# Designing a minibinder against a DSBA-like thioredoxin domain

The surface this binder covers combines a helical stretch bearing two phenylalanines with neighboring loops rich in small and nonpolar residues, all fringed by charged side chains. It belongs to a DSBA-like thioredoxin domain-containing protein from Actinomycetes.

Target sequence: MDVICSWSYVGFTRFRRAADRARAEGRDVTTRFRPFELAPGAPTDGVPLLDAIRFAFGDHGVEATARVIPIAAAEGLVLNYEKGIATGTFDAHRLIAQADAQGLGEDMVERLFRAHFTDGLHVGDPDTLARLAAEVGVVWDGAAGTGELRAALDKVRDEGVRGVPMFAFAGGPTLTGAVGEGDLSAALAA

The starting binder, a helical chain of 63 residues: VSARDAFAAIKDPEERRRLKRYFRNVTSKEDLEPLIRAVFGPGDESLDDFDEEELLENLEAFR

Folding the sequences together gives this model.
């Protein structure tokens, strides 16, 4: 997953509903979050999100955001593209990895998605990451985990991942893309 | 898709420099395809509307 990917946010939201339903039925569902950078090694200067989209893809790219907004709204999500800040996500992924080790990965991932897409916060900013970690209750070491995350990024790329979101189920299918909640529930039941 | 037209619309020179740095490592189809899917939708059909070599050349011209 990547924090700045709107389809990852939709997919995560659908997954979490399916997982919570399975948990309510007595199943153990554990998650691990594997990092993917849409803009590999990008710096954390920050640029307006719509300007980054327009830079890469022109007005056609900006128009395409109108397609995902209602899909996200059907999941209860507000995508505020006009407030968005495009930024490198390396440190956000380090925070997710530490949160995941503390059993808070799902909560940290949700908070980072919402920070970026809904609140218009700069998720590459160290002070912002520290505040978000504290909100979730994650013990955040801003200086740790660089080598481990680099290796995790390389491993995901070496496995041939060319798009997010991607859902890999232990002993089950790998589902990619705009996966519906029903397919995610079926994969969890297997 | 006209990256040149989008670039011309961004008047702040510092923002233009930040945009160049933001995309500096998007240099191959393997880098570009996830970006296309992230903006246009995660299916393979999202790639059908793009000349990826032309998009990469346009991004390279702005680096």
């Amino acid at each position: 997953m990547d924090v700045i990917c709107s389809w990852s946010y939709v997919g995560f939201t659908r997954f979490r509903r399916a997982a919570d339903r399975a948990r309510a039925e007595g199943r153990d569902v554990t998650t691990r979050f594997r990092p993917f950078e849409l803009a590999p090694g990008a710096p954390t200067d920050g640029v307006p999100l719509l300007d980054a989209i327009r830079f890469a893809f022109g007005d056609h790219g900006v128009e395409a955001t109108a397609r995902v907004i209602p899909i996200a709204a059907a999941e209860g999500l507000v995508l505020n593209y006009e407030k968005g800040i495009a930024t490198g996500t390396f440190d956000a992924h380090r925070l997710i990895a530490q949160a995941d080790a503390q059993g808070l990965g799902e909560d940290m991932v949700e908070r980072l998605f919402r920070a970026h897409f809904t609140d218009g916060l700069h998720v590459g900013d160290p002070d912002t990451l520290a505040r978000l970690a504290a909100e979730v209750g994650v013990v955040w070491d801003g200086a740790a985990g660089t080598g481990e995350l680099r290796a995790a990024l390389d491993k995901v790329r070496d496995e041939g991942v060319r798009g997010v979101p991607m859902f890999a189920f232990a002993g089950g299918p790998t589902l990619t893309g705009a996966v519906g909640e029903g397919d995610l529930s079926a994969a969890l039941a297997a | 898709v006209s990256a040149r037209d989008a670039f011309a619309a961004i008047k702040d020179p510092e923002e233009r420099r930040r945009l160049k740095r933001y995309f500096r490592n998007v240099t191959s189809k393997e880098d570009l395809e996830p970006l296309i899917r992230a903006v246009f939708g995660p299916g393979d059909e999202s790639l059908d509307d793009f000349d990826e070599e032309e998009l990469l050349e346009n991004l390279e011209a702005f680096r």

The structures and binding effects described here are plausible, but all are computed and none is measured. Each candidate is compared with the baseline, the best design so far, and its swaps carry forward only if it becomes the new baseline.

## 1. Glu15Leu

The binder's Glu15, in helix 2, rests against the target's Pro48 and Asp51, bringing two negative charges together. What happens with an uncharged leucine?

Predicted binding is essentially unchanged. Leu15 touches target Val47 and Asp51, so the repulsion it removes was perhaps a minor cost.

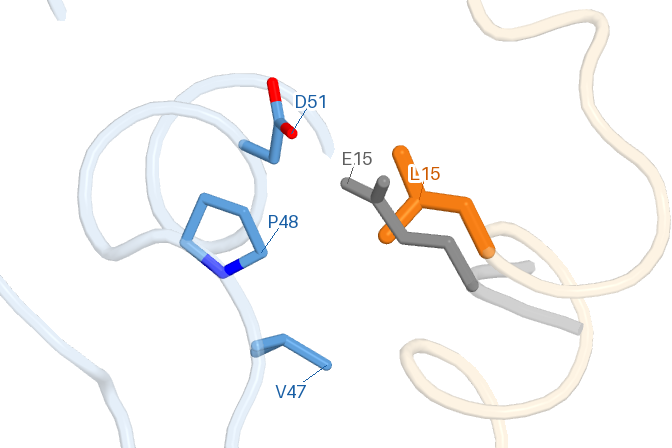
Glu15Leu, with the old side chain gray, the new one orange, and target Val47, Pro48 and Asp51 blue. These views use one predicted model apiece and draw its polar contacts as dashes; a bond that most other predictions lack is treated as absent in the text.

## 2. Ala3Met/Gly41Met

Binder Ala3, in helix 1, grazes target Phe55 and Ala56, while loop residue Gly41 hardly reaches target Trp7 and Arg67. What do two long, flexible side chains do here?

The predicted effect is neutral. Met3 meets target Ala56 and Phe57, and Met41 meets Trp7 and Ile71. Two hydrogen bonds and a packing contact disappear elsewhere, possibly cancelling the gain.

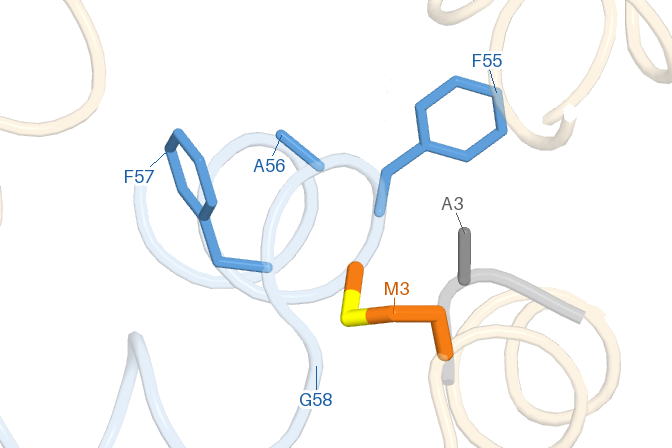
Ala3Met beside target Phe55, Ala56, Phe57 and Gly58.

## 3. Asp31Asn

In binder helix 3, Asp31 forms a salt bridge with target Arg157. Does its charge matter?

With asparagine, predicted binding stays about the same. Asn31 hydrogen-bonds to that arginine, suggesting that a neutral polar partner suffices.

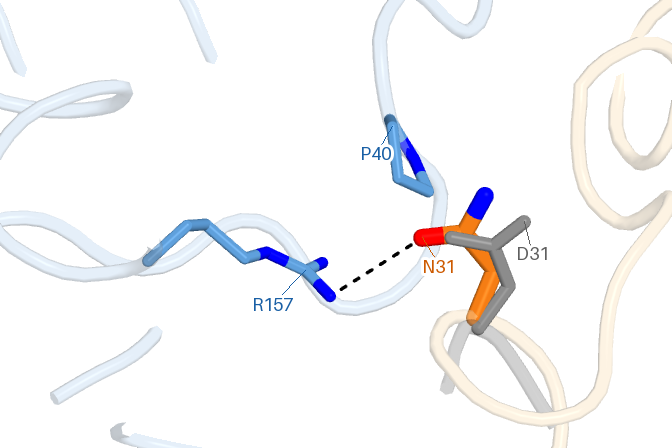
Asp31Asn with target Pro40 and Arg157.

## 4. Phe7Trp/Lys20Ala

Binder Phe7, in helix 1, lies against target Phe55, which Lys20 in helix 2 only brushes. What follows from enlarging one and trimming the other?

Expected affinity holds level. Both positions keep the same relationship to Phe55, so the larger ring seems to find nothing extra to grip.

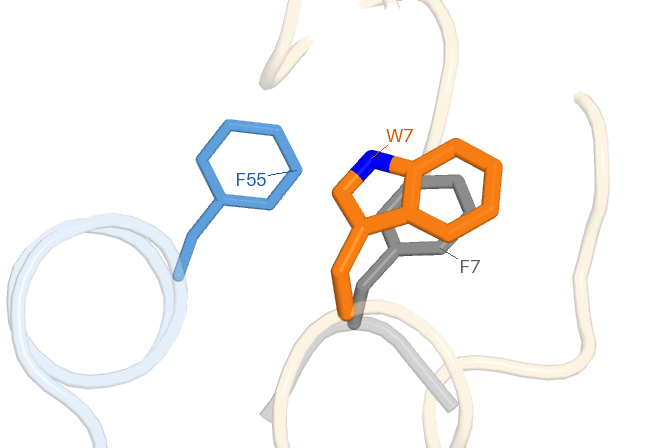
Phe7Trp next to target Phe55.

## 5. Val1Met

At the binder's N-terminus, Val1 makes only glancing contact with target Gly58. Can a swap so peripheral make a difference?

Predicted binding is stronger, and this candidate becomes the baseline. Met1 hydrogen-bonds through its backbone to target Asp59, including a backbone-to-backbone bond. The side chain may help indirectly, by letting the terminus settle differently.

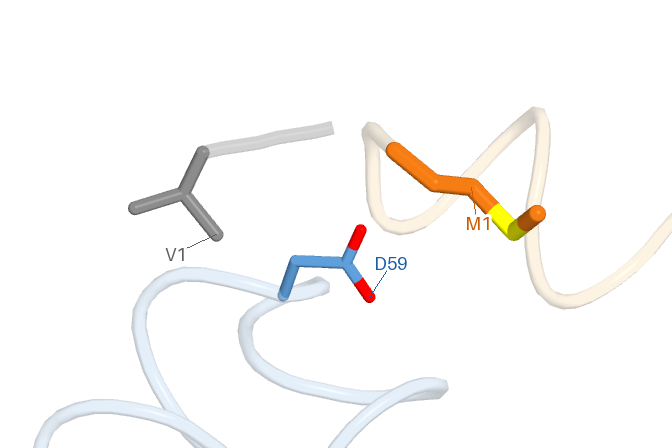
Val1Met near target Asp59, with the old binder overlaid on the new pose.

## 6. Leu35Phe/Pro42Gln

Binder Leu35, in helix 3, contacts target Leu38 and Phe57, and loop residue Pro42 sits against target Trp7, Gly177 and Ala178. How do an aromatic ring and a polar amide compare?

This candidate is expected to be a weaker binder. Phe35 adds target Ala39, while Gln42 bonds to the backbone of target Val164 but leaves Trp7 and Ala178. Losing proline's fit and rigidity could be responsible, though the swaps cannot be separated.

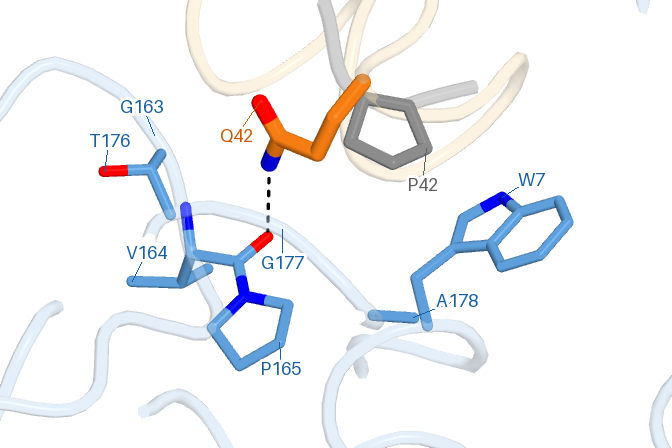
Pro42Gln among target Trp7, Val164, Gly177 and Ala178.

## 7. Phe40Leu

Phe40, at the end of binder helix 3, touches target Phe57, His60, Gly61 and Ala64, and its backbone bonds to Arg67. How does a smaller hydrophobic residue fare?

Predicted binding is reduced. Leu40 retains only His60 among those partners. It plausibly still takes up room without supplying the ring's broad contact.

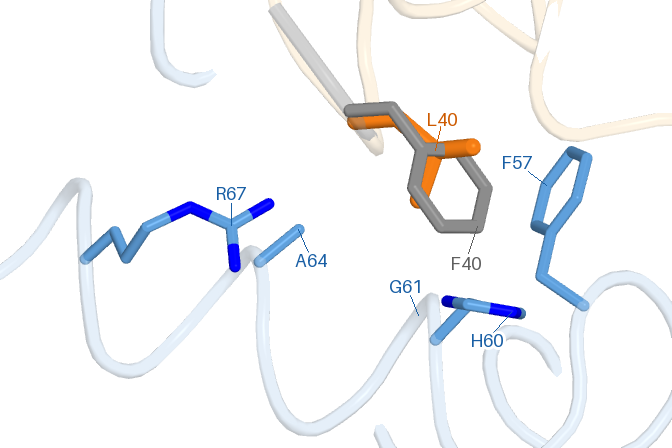
Phe40Leu with target Phe57, His60, Gly61, Ala64 and Arg67.

## 8. Ala38Met

Ala38, in binder helix 3, sets its methyl group against target Leu38. What comes of a longer reach?

The swap is expected to reduce affinity. Met38 keeps Leu38, adds target Cys5 and bonds through its backbone to target Trp7. These contacts do not explain the loss, though crowding is a possibility.

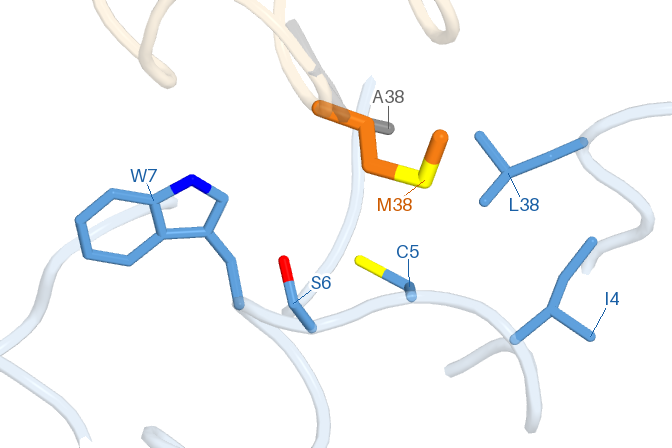
Ala38Met beside target Cys5, Trp7 and Leu38.

## 9. Phe50Glu

In the baseline, binder loop residue Phe50 just skims target Phe57 and His60. Is a charged residue suited to this spot?

The predicted effect is negative. Glu50 makes no lasting target contact, and binder helix 3 loses polar links to target Arg157 and Arg162. The ring may help support the binder's own shape.

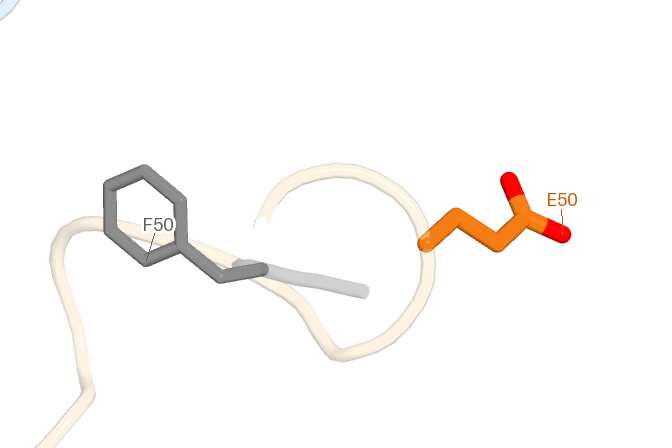
Phe50Glu, with the old binder overlaid on the new pose and no target residue near enough to draw.

## 10. Pro34Ala/Phe62Met

Binder Pro34, in helix 3, contacts target Phe36 and Arg162, while Phe62, in helix 5, leans on target Phe55. What if both binder rings go?

Predicted binding shows no clear change. Ala34 keeps only Phe36, and Met62 still reaches Phe55. The remaining nonpolar contact appears adequate in this setting.

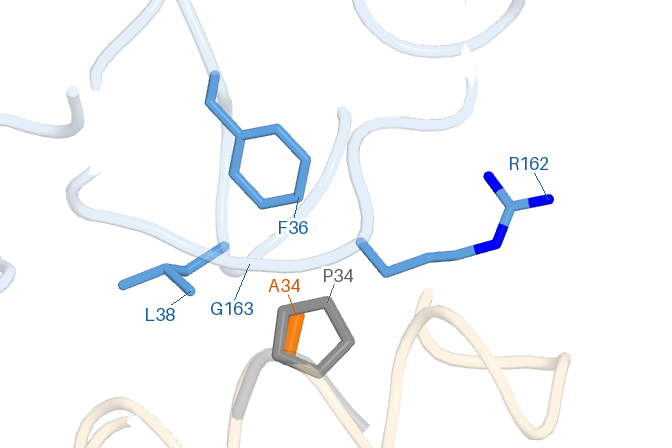
Pro34Ala with target Phe36, Leu38, Arg162 and Gly163.

## 11. Ala6Phe/Glu15Leu

Ala6, in binder helix 1, touches target Arg54, and binder Glu15 still lies by target Pro48 and Asp51. What does making both more hydrophobic do?

Predicted binding is improved, and both swaps enter the baseline. Phe6 spreads across target Asp51, Arg54 and Phe55, Leu15 meets target Val47, and binder Arg17 gains a salt bridge to target Asp45. Since Glu15Leu alone was neutral earlier, the new ring is the likelier contributor, although the two may cooperate.

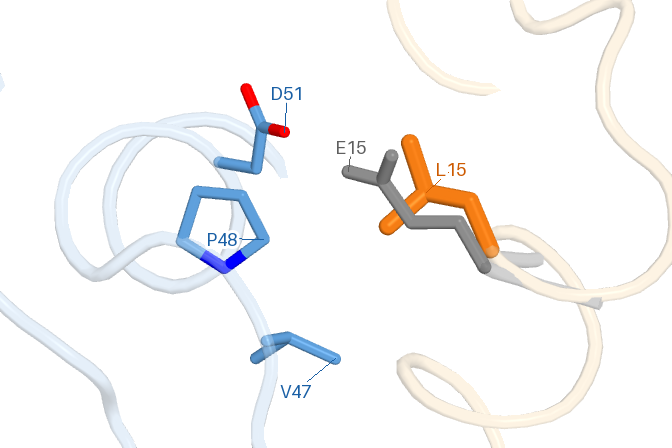
Glu15Leu near target Val47, Pro48 and Asp51.

## 12. Pro34Ala

Binder Pro34 still rests on target Phe36 and Arg162. How does alanine do as a single swap?

Predicted binding is about unchanged, so proline stays. Ala34 holds Phe36 and lets go of Arg162, a contact that seems dispensable in this baseline.

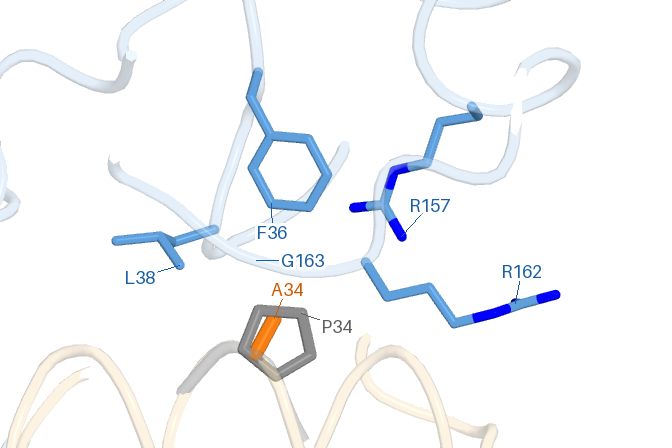
Pro34Ala beside target Phe36, Leu38, Arg157 and Arg162.

## 13. Glu30Asp/Phe40Gly

In binder helix 3, Glu30 lies against target Arg162 and bonds through its backbone to Arg157. Binder Phe40 covers target Phe57, His60, Gly61 and Ala64. What results from shortening the acid and removing the ring?

The pair is expected to enhance affinity and joins the baseline. Asp30 forms a salt bridge with Arg162, while Gly40 scarcely touches Ala64. Binder Val39 and Asp49 gain backbone hydrogen bonds to target Thr65 and His60 respectively, though binder Asp31 loses its salt bridge.

Glycine may permit a close backbone approach that leucine could not, but neither swap is tested alone, so the credit cannot be assigned.

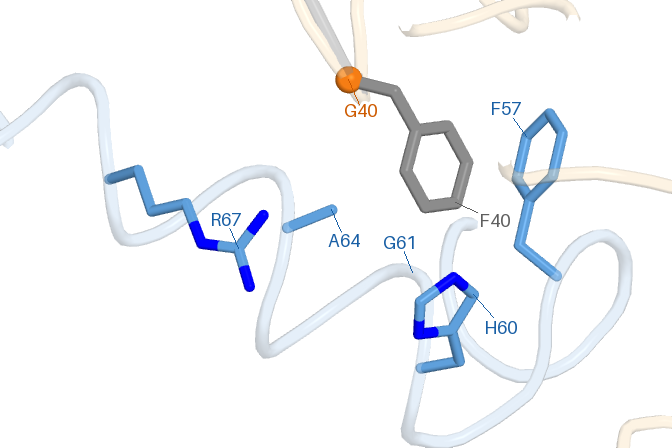
Phe40Gly with target Phe57, His60, Gly61, Ala64 and Arg67.

## 14. Phe6Met/Asp49Glu

Binder Phe6 spans target Asp51, Arg54 and Phe55, and the backbone of Asp49, in binder helix 4, bonds to target His60. How do a flexible chain and a longer acid perform?

Predicted binding is far weaker. Glu49 engages His60 and forms a salt bridge with target Arg67, but Met6 trades the ring's partners for target Gly58, and binder Met1 loses its bonds to target Asp59. Disruption around helix 1 is a likely cause, though Glu49 may share the blame.

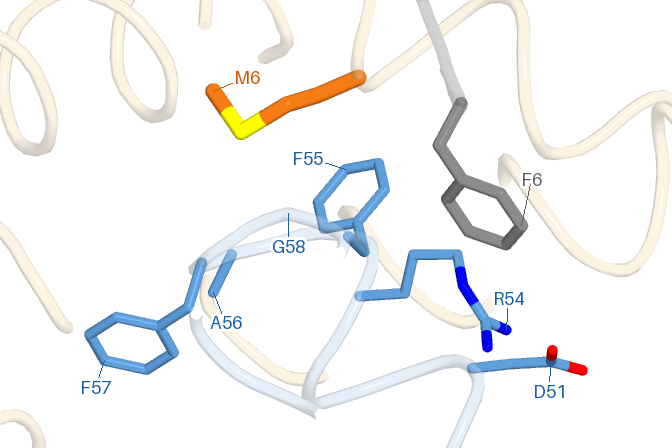
Phe6Met near target Asp51, Arg54, Phe55 and Gly58.

## 15. Pro34Ala

Binder Pro34, contacting target Phe36 and Arg162, now shares its stretch of chain with Asp30 and Gly40. What does alanine do here?

This time the predicted effect is negative. Ala34 again keeps only Phe36. Binder Asp31 regains its salt bridge, but Val39 loses its bond to target Thr65 and Leu59 leaves target Ala56. Given the earlier neutral results, proline may matter specifically for holding the altered helix in place.

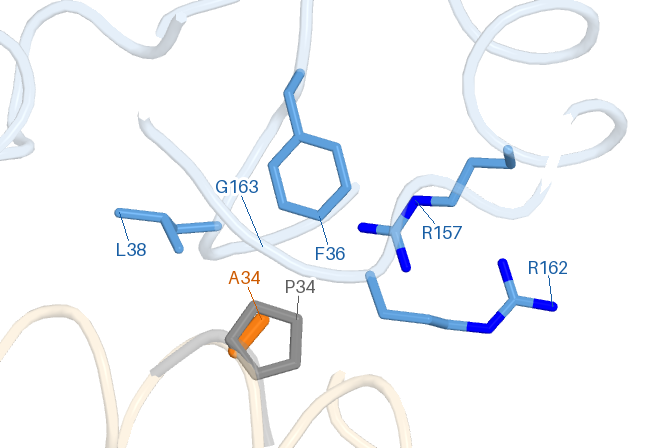
Pro34Ala among target Phe36, Leu38, Arg157 and Arg162.

## The best design and what the target wants

Candidate 13 ranks highest. It carries Val1Met/Ala6Phe/Glu15Leu/Glu30Asp/Phe40Gly and is expected to be a far stronger binder than the start.

Its sequence: MSARDFFAAIKDPELRRRLKRYFRNVTSKDDLEPLIRAVGGPGDESLDDFDEEELLENLEAFR

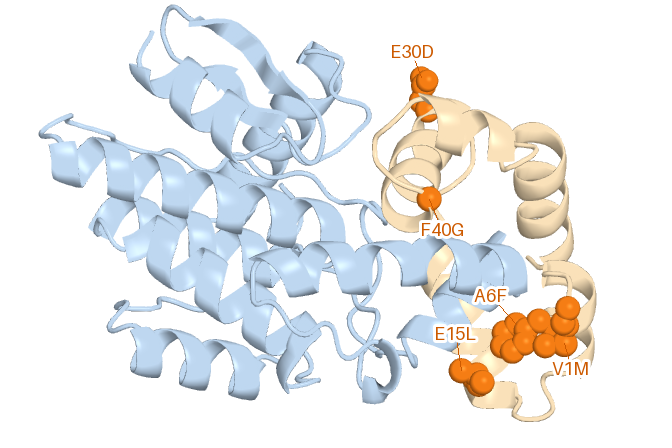
The whole final complex, with the target pale blue, the binder pale orange and side chains that differ from the start as orange spheres.

The predictions favor a binder that surrounds the target's two helical phenylalanines with nonpolar side chains. Binder Phe6, Phe7, Leu19, Phe23, Leu59 and Phe62 gather around target Phe55, while binder Leu32, Leu35, Ile36, Val39, Phe50 and Leu55 cover target Phe57. Along the target's loops, binder Tyr22 lies across small residues, Arg21 pairs with target Asp45, and Asp30 pairs with target Arg162.

On the binder, they favor methionine at position 1, aromatic rings at 6 and 50, alanine at 38, and proline at 34 and probably 42. Glycine at 40 does well when accompanied by aspartate at 30. Positions 7, 15, 20, 31 and 62 tolerate the alternatives tried.

The predictions argue against leucine at 40, a long side chain at 38, an acid at 50, and the pairs Leu35Phe/Pro42Gln and Phe6Met/Asp49Glu. Extra contacts do not guarantee stronger predicted binding, and a swap that is harmless in one baseline can be costly in another.